# Side-chain changes in an antibody Fv against acylphosphatase

The target is a bacterial acylphosphatase: MADRVRARIVVSGRVQGVAFRQSAADEGRRLGVKGWVRNLPDGRVEAEVEGERAAVGALVRWCHAGPPAARVDGVEVEWVDPAGDLGAFEIRF

The starting Fv, numbered sequentially along each chain, is: VH: EVQLVQSGAEVKKPGESLKISCKGSGYNFANHWYGWVRQMPGKGLEWMGDIYPLLSVTYYSEKFKVQVTISADKSISTAYLQWSSLKASDTAMYYCARIRGRLGGGYAYWGQGTLVTVSS VL: DIVMTQTPLSLSVTPGQPASISCRSSQSVVNEYGRTYLHWYLQKPGQSPQLLIYEVKKRYEGVPDRFSGSGSGTDFTLKISRVEAEDVGVYYCMQSLNTVVTFGQGTKVEIK

Here is the predicted structure of the unmutated complex.
């Protein structure tokens, strides 16, 4: 049984301009999760992440709350197959 | 409307197995966290663990991690709590609960509880 | 695991008088970004628990404003400004900082 997962995460709500990307990247690094996070033009935040199943789960759980200034209205997650091609967690523009 | 409906009360003998359920409705089941909480007769609330069905991620209280199995079946929107061998000390009320993200990780939605009685 | 300690474990209150419940955590329940994962629940007799206060001081939908929460770090308080008959039950604090959740022991509130 593989213990690594890869997920695409889309967060909706008041999530831009509230340090969401920086906080998500910091949390991802703390958890040992690789990937990236970016703002979408429609006001949402998107991430793609890969790591240990428990660590990715913890990051997803964090996304439901976000940083203090955020109001998270929804978190959509799609599981995709791990590819091992993501680097250290970074903010993309 | 978010609803969590738990399976009915159980009367069991020590050594028997048991699987109780918590069915979610009114939303996309798999993309949420579901907790199980034990309450022994006359006692307080004890968190047992939770599950995120979409990624099959489960976290356990240290106390319960070798005593129970938490699982889910996404196809029927149902979370489970399971014992392989019940003890009389497992007699308790068991609640399932779901986190609401807008509430900072608090359990806002609770099932009605499942009473499990284990006696010889 | 973060241990949550409530005091007192039991209160007997004259109707219309205030009540105060303390909750202390064995470790900070504030994450590195300043968000505090401390919540309060009420379990009325014969009922499932219900959320009262989340994130220290935020009242959940439909919770009367006589309920208020305060505190920081490891030291938290729930106050009921004027206790009413429907407020009887057991009050729990709960922390959800990381992946493991813990409840306090509960505080039973009764009307005398």
């Amino acid at each position: 049984m593989a213990d690594r997962v890869r997920a695409r995460i889309v967060v909706s709500g008041r999530v831009q301009g509230v340090a969401f990307r920086q906080s998500a990247a910091d949390e991802g690094r703390r958890l040992g999760v690789k990937g990236w996070v970016r703002n979408l033009p429609d006001g949402r935040v998107e991430a793609e992440v890969e790591g240990e199943r428990a660590a990715v789960g913890a990051l997803v759980r964090w996304c439901h709350a976000g940083p203090p200034a955020a109001r998270v209205d929804g978190v959509e997650v799609e599981w995709v197959d791990p590819a091992g091609d993501l680097g250290a967690f970074e903010i993309r523009f | 409307e978010v609803q969590l409906v738990q399976s009915g009360a159980e009367v069991k003998k020590p050594g028997e197995s048991l699987k109780i359920s918590c069915k979610g409705s009114g939303y996309n089941f798999a993309n949420h966290w579901y907790g199980w909480v034990r309450q022994m007769p006359g006692k307080g609330l004890e968190w047992m663990g939770d599950i995120y069905p979409l990624l099959s991620v489960t976290y356990y209280s240290e106390k319960f991690k070798v005593q129970v199995t938490i699982s889910a079946d996404k196809s029927i929107s149902t979370a489970y709590l399971q014992w392989s061998s019940l003890k009389a000390s497992d007699t308790a009320m068991y609640y399932c609960a779901r986190i609401r993200g807008r509430l900072g990780g608090g359990y806002a939605y609770w099932g009605q509880g499942t009473l499990v009685t284990v006696s010889s | 695991d973060i241990v949550m300690t409530q005091t007192p474990l039991s209160l007997s209150v004259t109707p219309g008088q205030p009540a105060s419940i303390s909750c202390r955590s064995s470790q900070s329940v504030v994450n590195e970004y300043g968000r505090t994962y401390l919540h309060w629940y009420l379990q009325k007799p014969g009922q499932s628990p219900q959320l009262l206060i989340y994130e220290v001081k935020k009242r959940y939908e439909g919770v009367p404003d006589r309920f208020s929460g305060s505190g920081s770090g490891t030291d938290f308080t729930l106050k009921i400004s004027r206790v009413e008959a429907e407020d009887v039950g057991v009050y729990y604090c709960m922390q959800s900082l990381n992946t493991v959740v813990t409840f306090g022991q509960g505080t039973k509130v009764e009307i005398k």

All structures and binding outcomes here come from computation, and none has been measured.

## The VH loops

VH Gly101, in CDR-H3, lightly brushes target His64, Ala65 and Val72. What happens when G101E gives it a long acidic side chain?

The candidate scores below its parent, the starting design, and is set aside. It has no reliable modelled placement, so its contacts are unknown. One possibility is that the carboxylate loses contact with water without finding a compensating partner.

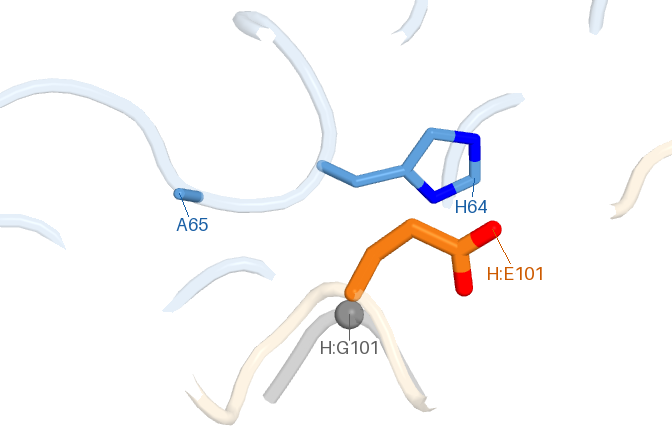
VH G101E is overlaid on the parent's pose near target His64 and Ala65, with the old residue gray, the new one orange and the target's blue. In every panel, a dashed line is a polar contact in that particular model; the text follows the consensus of the predictions, so the two can differ.

VH Asp50, in CDR-H2, forms a salt bridge with target Arg61. Can D50E, which keeps the charge, serve as well?

The change is predicted to be damaging, so Asp50 stays. The new complex is uncertain, but glutamate's extra methylene may push the carboxylate out of line with the arginine. Salt bridges depend on geometry as well as charge.

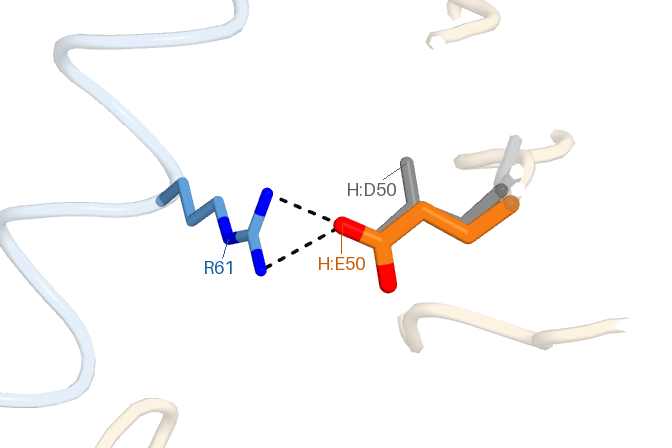
VH D50E is shown with target Arg61.

In CDR-H1, VH Asn31 hydrogen-bonds to the backbone of Val75 in a target strand. How does N31Y fare?

It is predicted to bind worse and is dropped. No dependable pose emerges. A short amide suits exposed backbone, whereas tyrosine probably holds its polar group too far out to make the same bond.

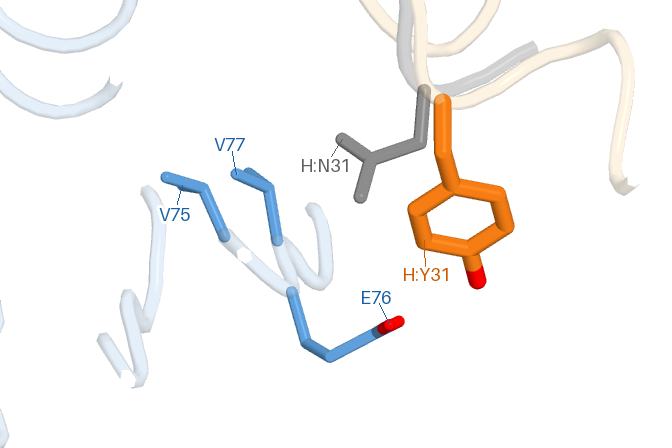
VH N31Y is overlaid on the parent's pose beside target Val75, Glu76 and Val77.

Back at VH Gly101, beside target His64, Ala65 and Val72, what does the shorter acid of G101D do?

This is also a predicted loss, and glycine remains. The Fv cannot be placed with confidence. Since acids of both lengths score below the parent, negative charge is a plausible shared cause.

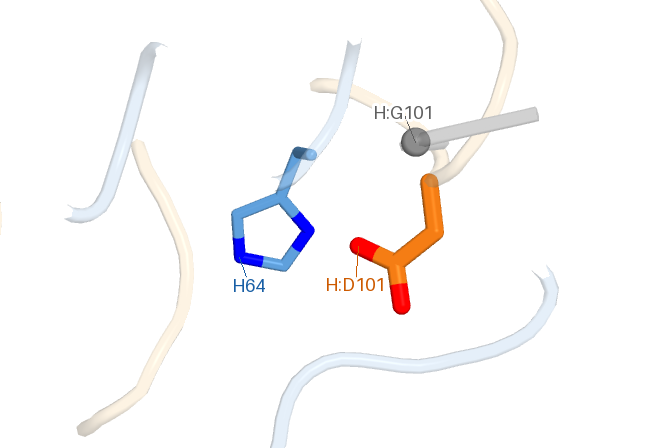
VH G101D appears next to target His64.

## The CDR1 loops of VL and VH

VL Asn31, in CDR-L1, only grazes target Trp62. What comes of offering that ring a hydrophobic neighbour through N31M?

The change is expected to hurt and is not kept. The binding mode is unresolved, and the slight original contact does not explain the result.

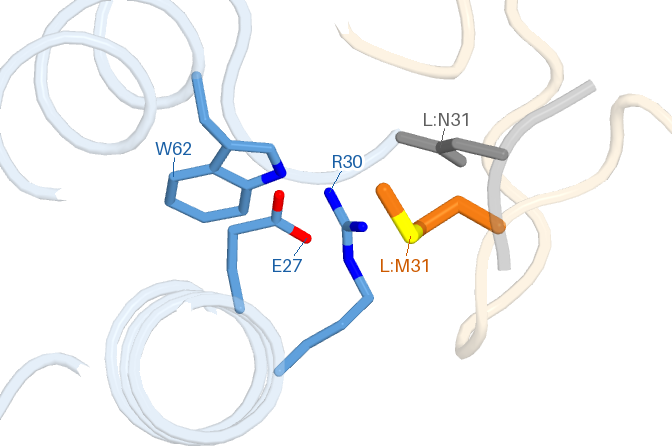
VL N31M is drawn with target Glu27, Arg30 and Trp62.

VL Tyr33, also in CDR-L1, lies against Ser23 and Asp26 of a target helix and hydrogen-bonds to the backbone of Ser23 and Glu27. How does Y33M compare?

Methionine scores below tyrosine, which stays. There is no trustworthy model of the new contacts. The side chain lacks both ring and hydroxyl, so this candidate alone cannot separate lost packing from lost hydrogen bonds.

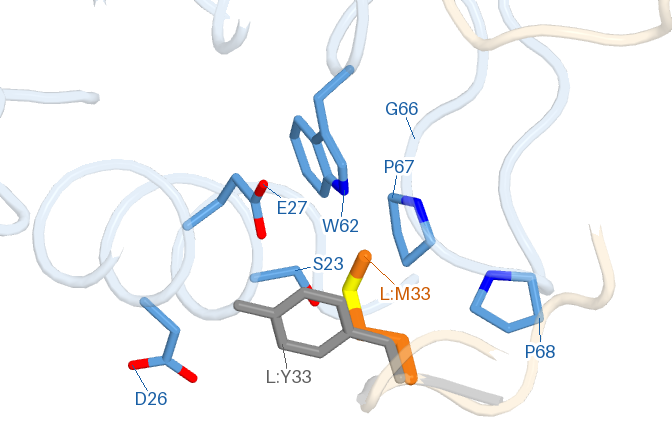
VL Y33M is set on the parent's pose among target residues including Ser23, Asp26, Glu27 and Trp62.

VH Trp33, in CDR-H1, rests on Gly57 and Arg61 of another target helix. What is the effect of W33T?

The candidate is predicted to bind worse, leaving the parent in place. Its pose is unsettled, but threonine is probably too short to cover the helix surface that the ring reaches.

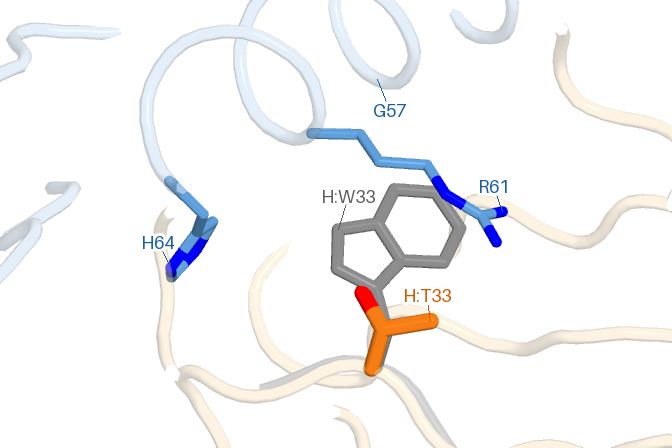
VH W33T is superimposed on the parent's pose by target Gly57, Arg61 and His64.

## CDR-H2 and its neighbouring loops

VH Tyr52, in CDR-H2, presses against target Val60. What does the larger ring of Y52W bring?

It brings a predicted loss, and Tyr52 is retained. No convincing complex is modelled. The fused rings may be too wide for the space beside the valine, so extra hydrophobic surface need not mean extra contact.

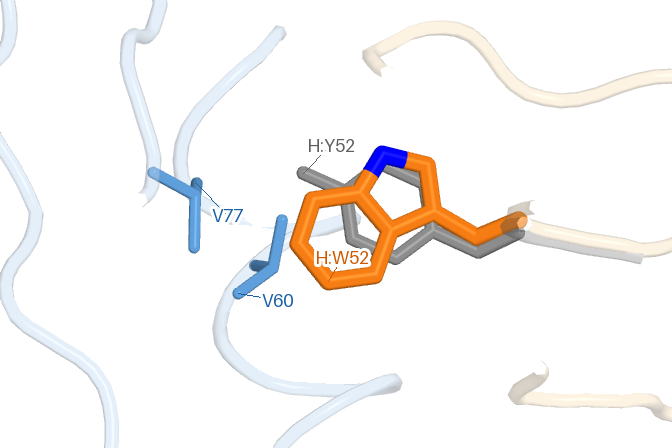
VH Y52W is laid onto the parent's pose with target Val60 and Val77.

VH Ile99, in CDR-H3, makes marginal contact with target Arg61. How does the polar replacement I99Q score?

It is predicted to be tolerated, scoring about level with the parent, and is not carried forward. The Fv adopts a different pose, in which Gln99 just reaches target Arg14. A similar score therefore does not show that glutamine suits the original interface.

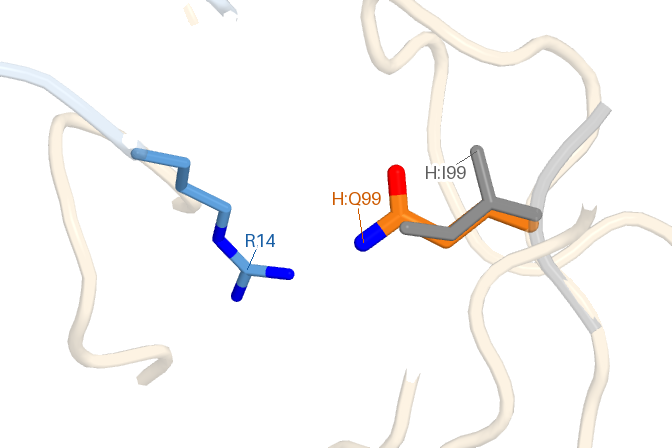
VH I99Q is shown near target Arg14, with the parent laid onto the candidate's pose.

Returning to VH Trp33 and its contacts with target Gly57 and Arg61, what happens with W33Q, which reaches further than threonine?

Glutamine is expected to hurt as well, and the parent stands. Its contacts cannot be assigned reliably. A flexible polar side chain seems a poor substitute for a flat ring against this helix.

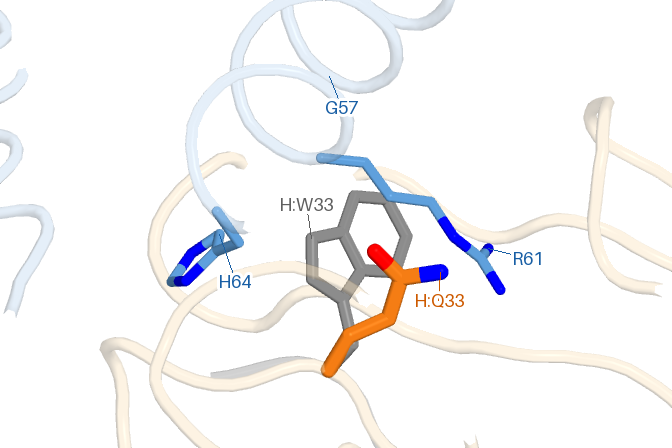
VH W33Q is overlaid on the parent's pose at target Gly57, Arg61 and His64.

VH Leu54, in CDR-H2, nestles against Val77 on the target strand. Does L54F suit this hydrophobic contact?

The candidate scores below the parent, so leucine stays. The modelled arrangement is doubtful. Phenylalanine keeps the nonpolar character, which suggests that its size or flat shape is the difficulty.

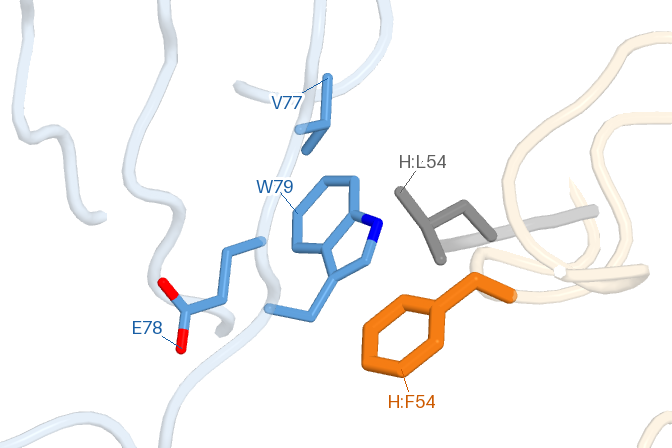
VH L54F appears alongside target Val77, Glu78 and Trp79.

## The VL loops

VL Arg35, in CDR-L1, hydrogen-bonds to the backbone of target Ala65, Gly66 and Pro67, and leans on Ala65, Pro67 and Pro68. With such nonpolar neighbours, how does R35L do?

Leucine is predicted to be damaging and is discarded. No firm pose is found. A target helix ends here, and such ends expose backbone carbonyls. These likely favor arginine's hydrogen-bond donors, which leucine's side chain lacks.

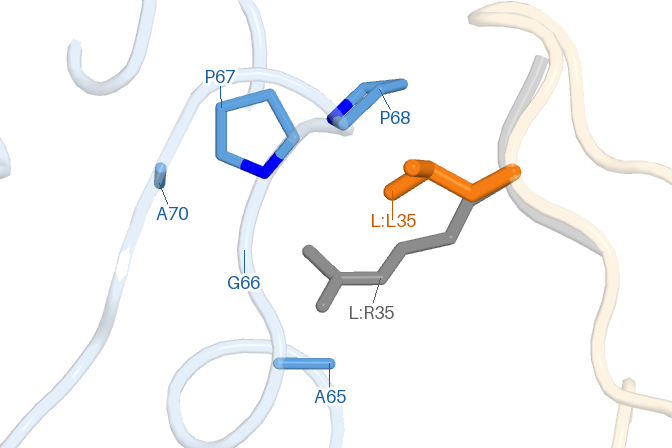
VL R35L is set on the parent's pose beside target Ala65, Gly66, Pro67 and Pro68.

What if R35G removes that VL side chain altogether from the target stretch between Ala65 and Pro68?

Again the prediction is a loss, and Arg35 is kept. This complex is also poorly defined. Glycine has no side chain to clash, so the two results together point to the missing arginine contacts as the likely cause.

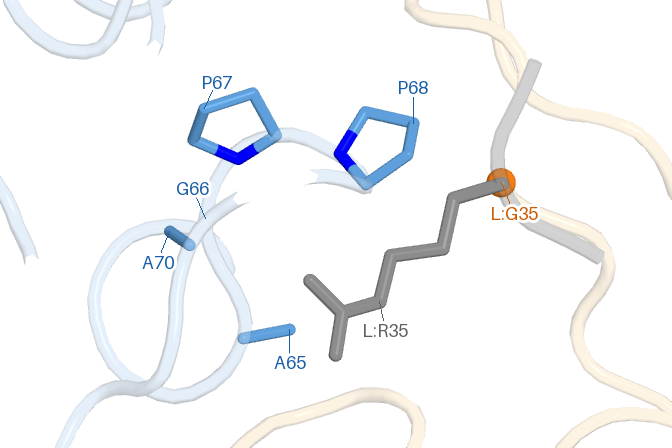
VL R35G is overlaid on the parent's pose near target Ala65, Gly66, Pro67 and Pro68.

VL Tyr33 combines packing on target Ser23 and Asp26 with hydrogen bonds to the backbone of Ser23 and Glu27. What follows when Y33F removes only its hydroxyl?

The candidate is predicted to bind worse, so tyrosine remains. Although its placement is uncertain, this change isolates the hydroxyl and suggests that the hydrogen bonds matter even with the ring present.

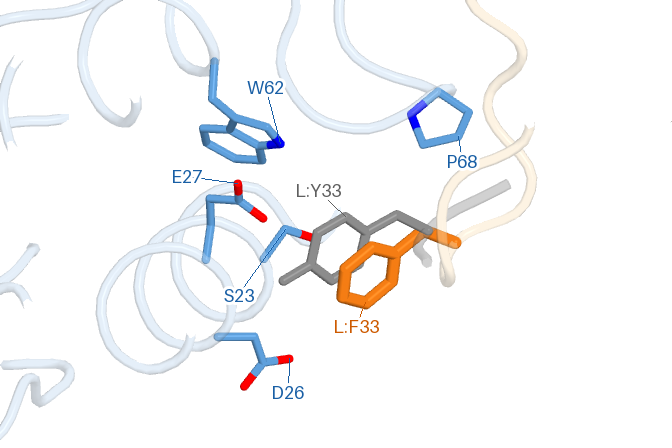
VL Y33F is superimposed on the parent's pose with target Ser23, Asp26, Glu27, Trp62 and Pro68.

VL Asn98, in CDR-L3, skims target Arg30 and Arg61. What does trimming it away with N98G do?

The change is expected to hurt and is left behind. No clear binding mode results, and the faint contacts offer little explanation. Glycine might make the loop too flexible.

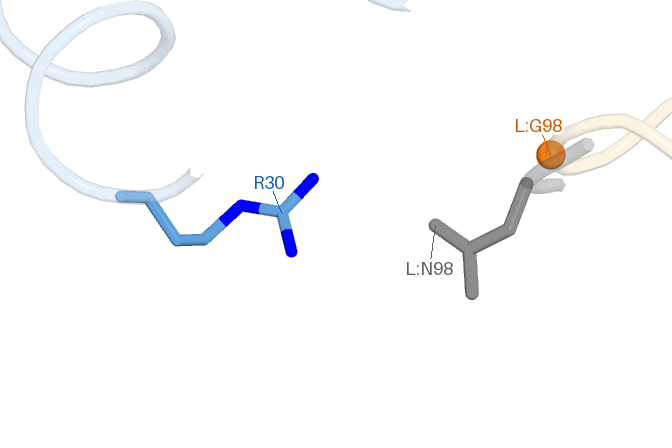
VL N98G is drawn beside target Arg30.

## CDR-H1 and CDR-H3

VH Trp33 still covers target Gly57 and Arg61. How does the single ring of W33F compare?

It scores far above the parent and becomes the new parent. Phe33 keeps the contact with target Arg61 and meets Val60 in place of Gly57, while VH Val57 trades target Gly57 for Ala54. Taken with threonine and glutamine, this suggests that the site favors an aromatic ring, and that a compact one seats better against the helix.

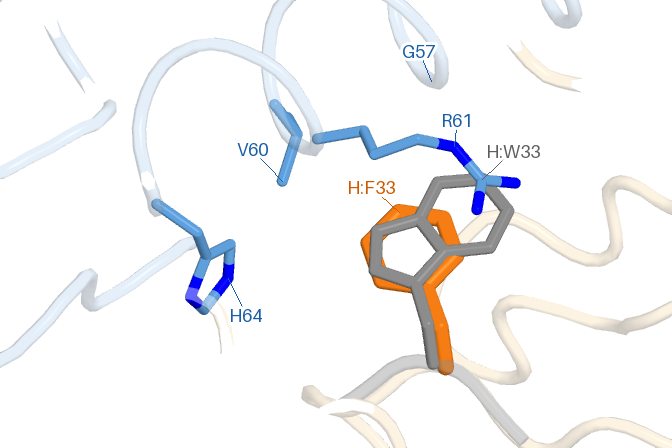
VH W33F is shown with target Gly57, Val60, Arg61 and His64.

In this parent, VH Arg102 of CDR-H3 forms a salt bridge with target Asp73 and lies close to the like charge of target Arg71. What is the net effect of R102G?

The change is predicted to be advantageous and joins W33F in the parent. Gly102 makes a backbone-to-backbone hydrogen bond with target His64. Elsewhere, VH Asn31 gains a hydrogen bond to target Glu76, and VH Val57 loses its contact with target Ala54. Relief of charge repulsion and the new backbone bond probably outweigh the lost salt bridge.

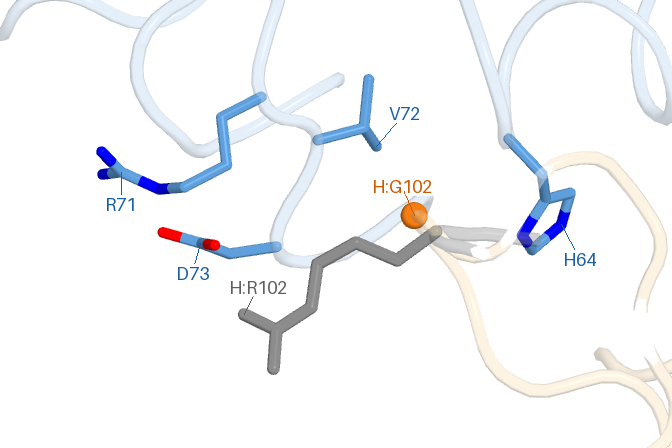
VH R102G appears among target His64, Arg71, Val72 and Asp73.

Next door, VH Gly101 now has only glancing contact with target His64 and Val72. What does G101P do?

The predicted gain is large, and the change is kept. Pro101 fits against target His64 and Gly74, and VH Phe33 now reaches His64 too. VH Asn31 gives up its hydrogen bonds to target Glu76 and the Val75 backbone for one to the Val77 backbone. Proline probably supplies compact, uncharged packing while stiffening the loop. The acids were tried in a different parent, so comparison with them is indirect.

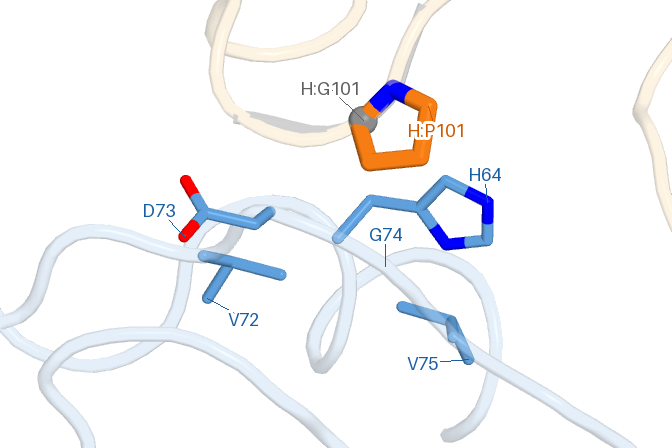
VH G101P is drawn with target His64, Val72, Asp73, Gly74 and Val75.

## The interface as a whole

The best design carries VH W33F/G101P/R102G. It has a confidently modelled interface and is predicted to bind far better than the start.

Its sequence is: VH: EVQLVQSGAEVKKPGESLKISCKGSGYNFANHFYGWVRQMPGKGLEWMGDIYPLLSVTYYSEKFKVQVTISADKSISTAYLQWSSLKASDTAMYYCARIRPGLGGGYAYWGQGTLVTVSS VL: DIVMTQTPLSLSVTPGQPASISCRSSQSVVNEYGRTYLHWYLQKPGQSPQLLIYEVKKRYEGVPDRFSGSGSGTDFTLKISRVEAEDVGVYYCMQSLNTVVTFGQGTKVEIK

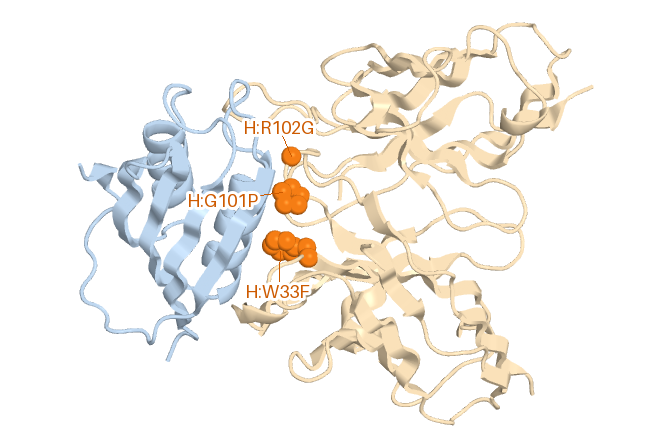
The whole final complex shows the target in pale blue and the Fv in pale orange, with side chains that differ from the start as orange spheres.

Along the target helix bearing Val60, Arg61 and His64, the predictions favor single aromatic rings at VH Phe33 and Tyr52, and the short acid of VH Asp50 opposite the arginine. In CDR-H3 they favor compact packing from Pro101 and a backbone hydrogen bond from Gly102. At the target strand around Val77, they prefer the small amide of VH Asn31 and the aliphatic VH Leu54.

From VL, they favor side chains that donate hydrogen bonds to the target backbone: the Tyr33 hydroxyl at target Glu27, and Arg35 at target Ala65 to Pro67. VL Asn31 and Asn98 also appear worth keeping, although their contacts do not show why.

The predictions argue against acids at VH 101, small or flexible polar replacements for the ring at VH 33, enlarging VH 31, 50, 52 or 54 in the ways tried, and stripping the donors from VL 33 and 35.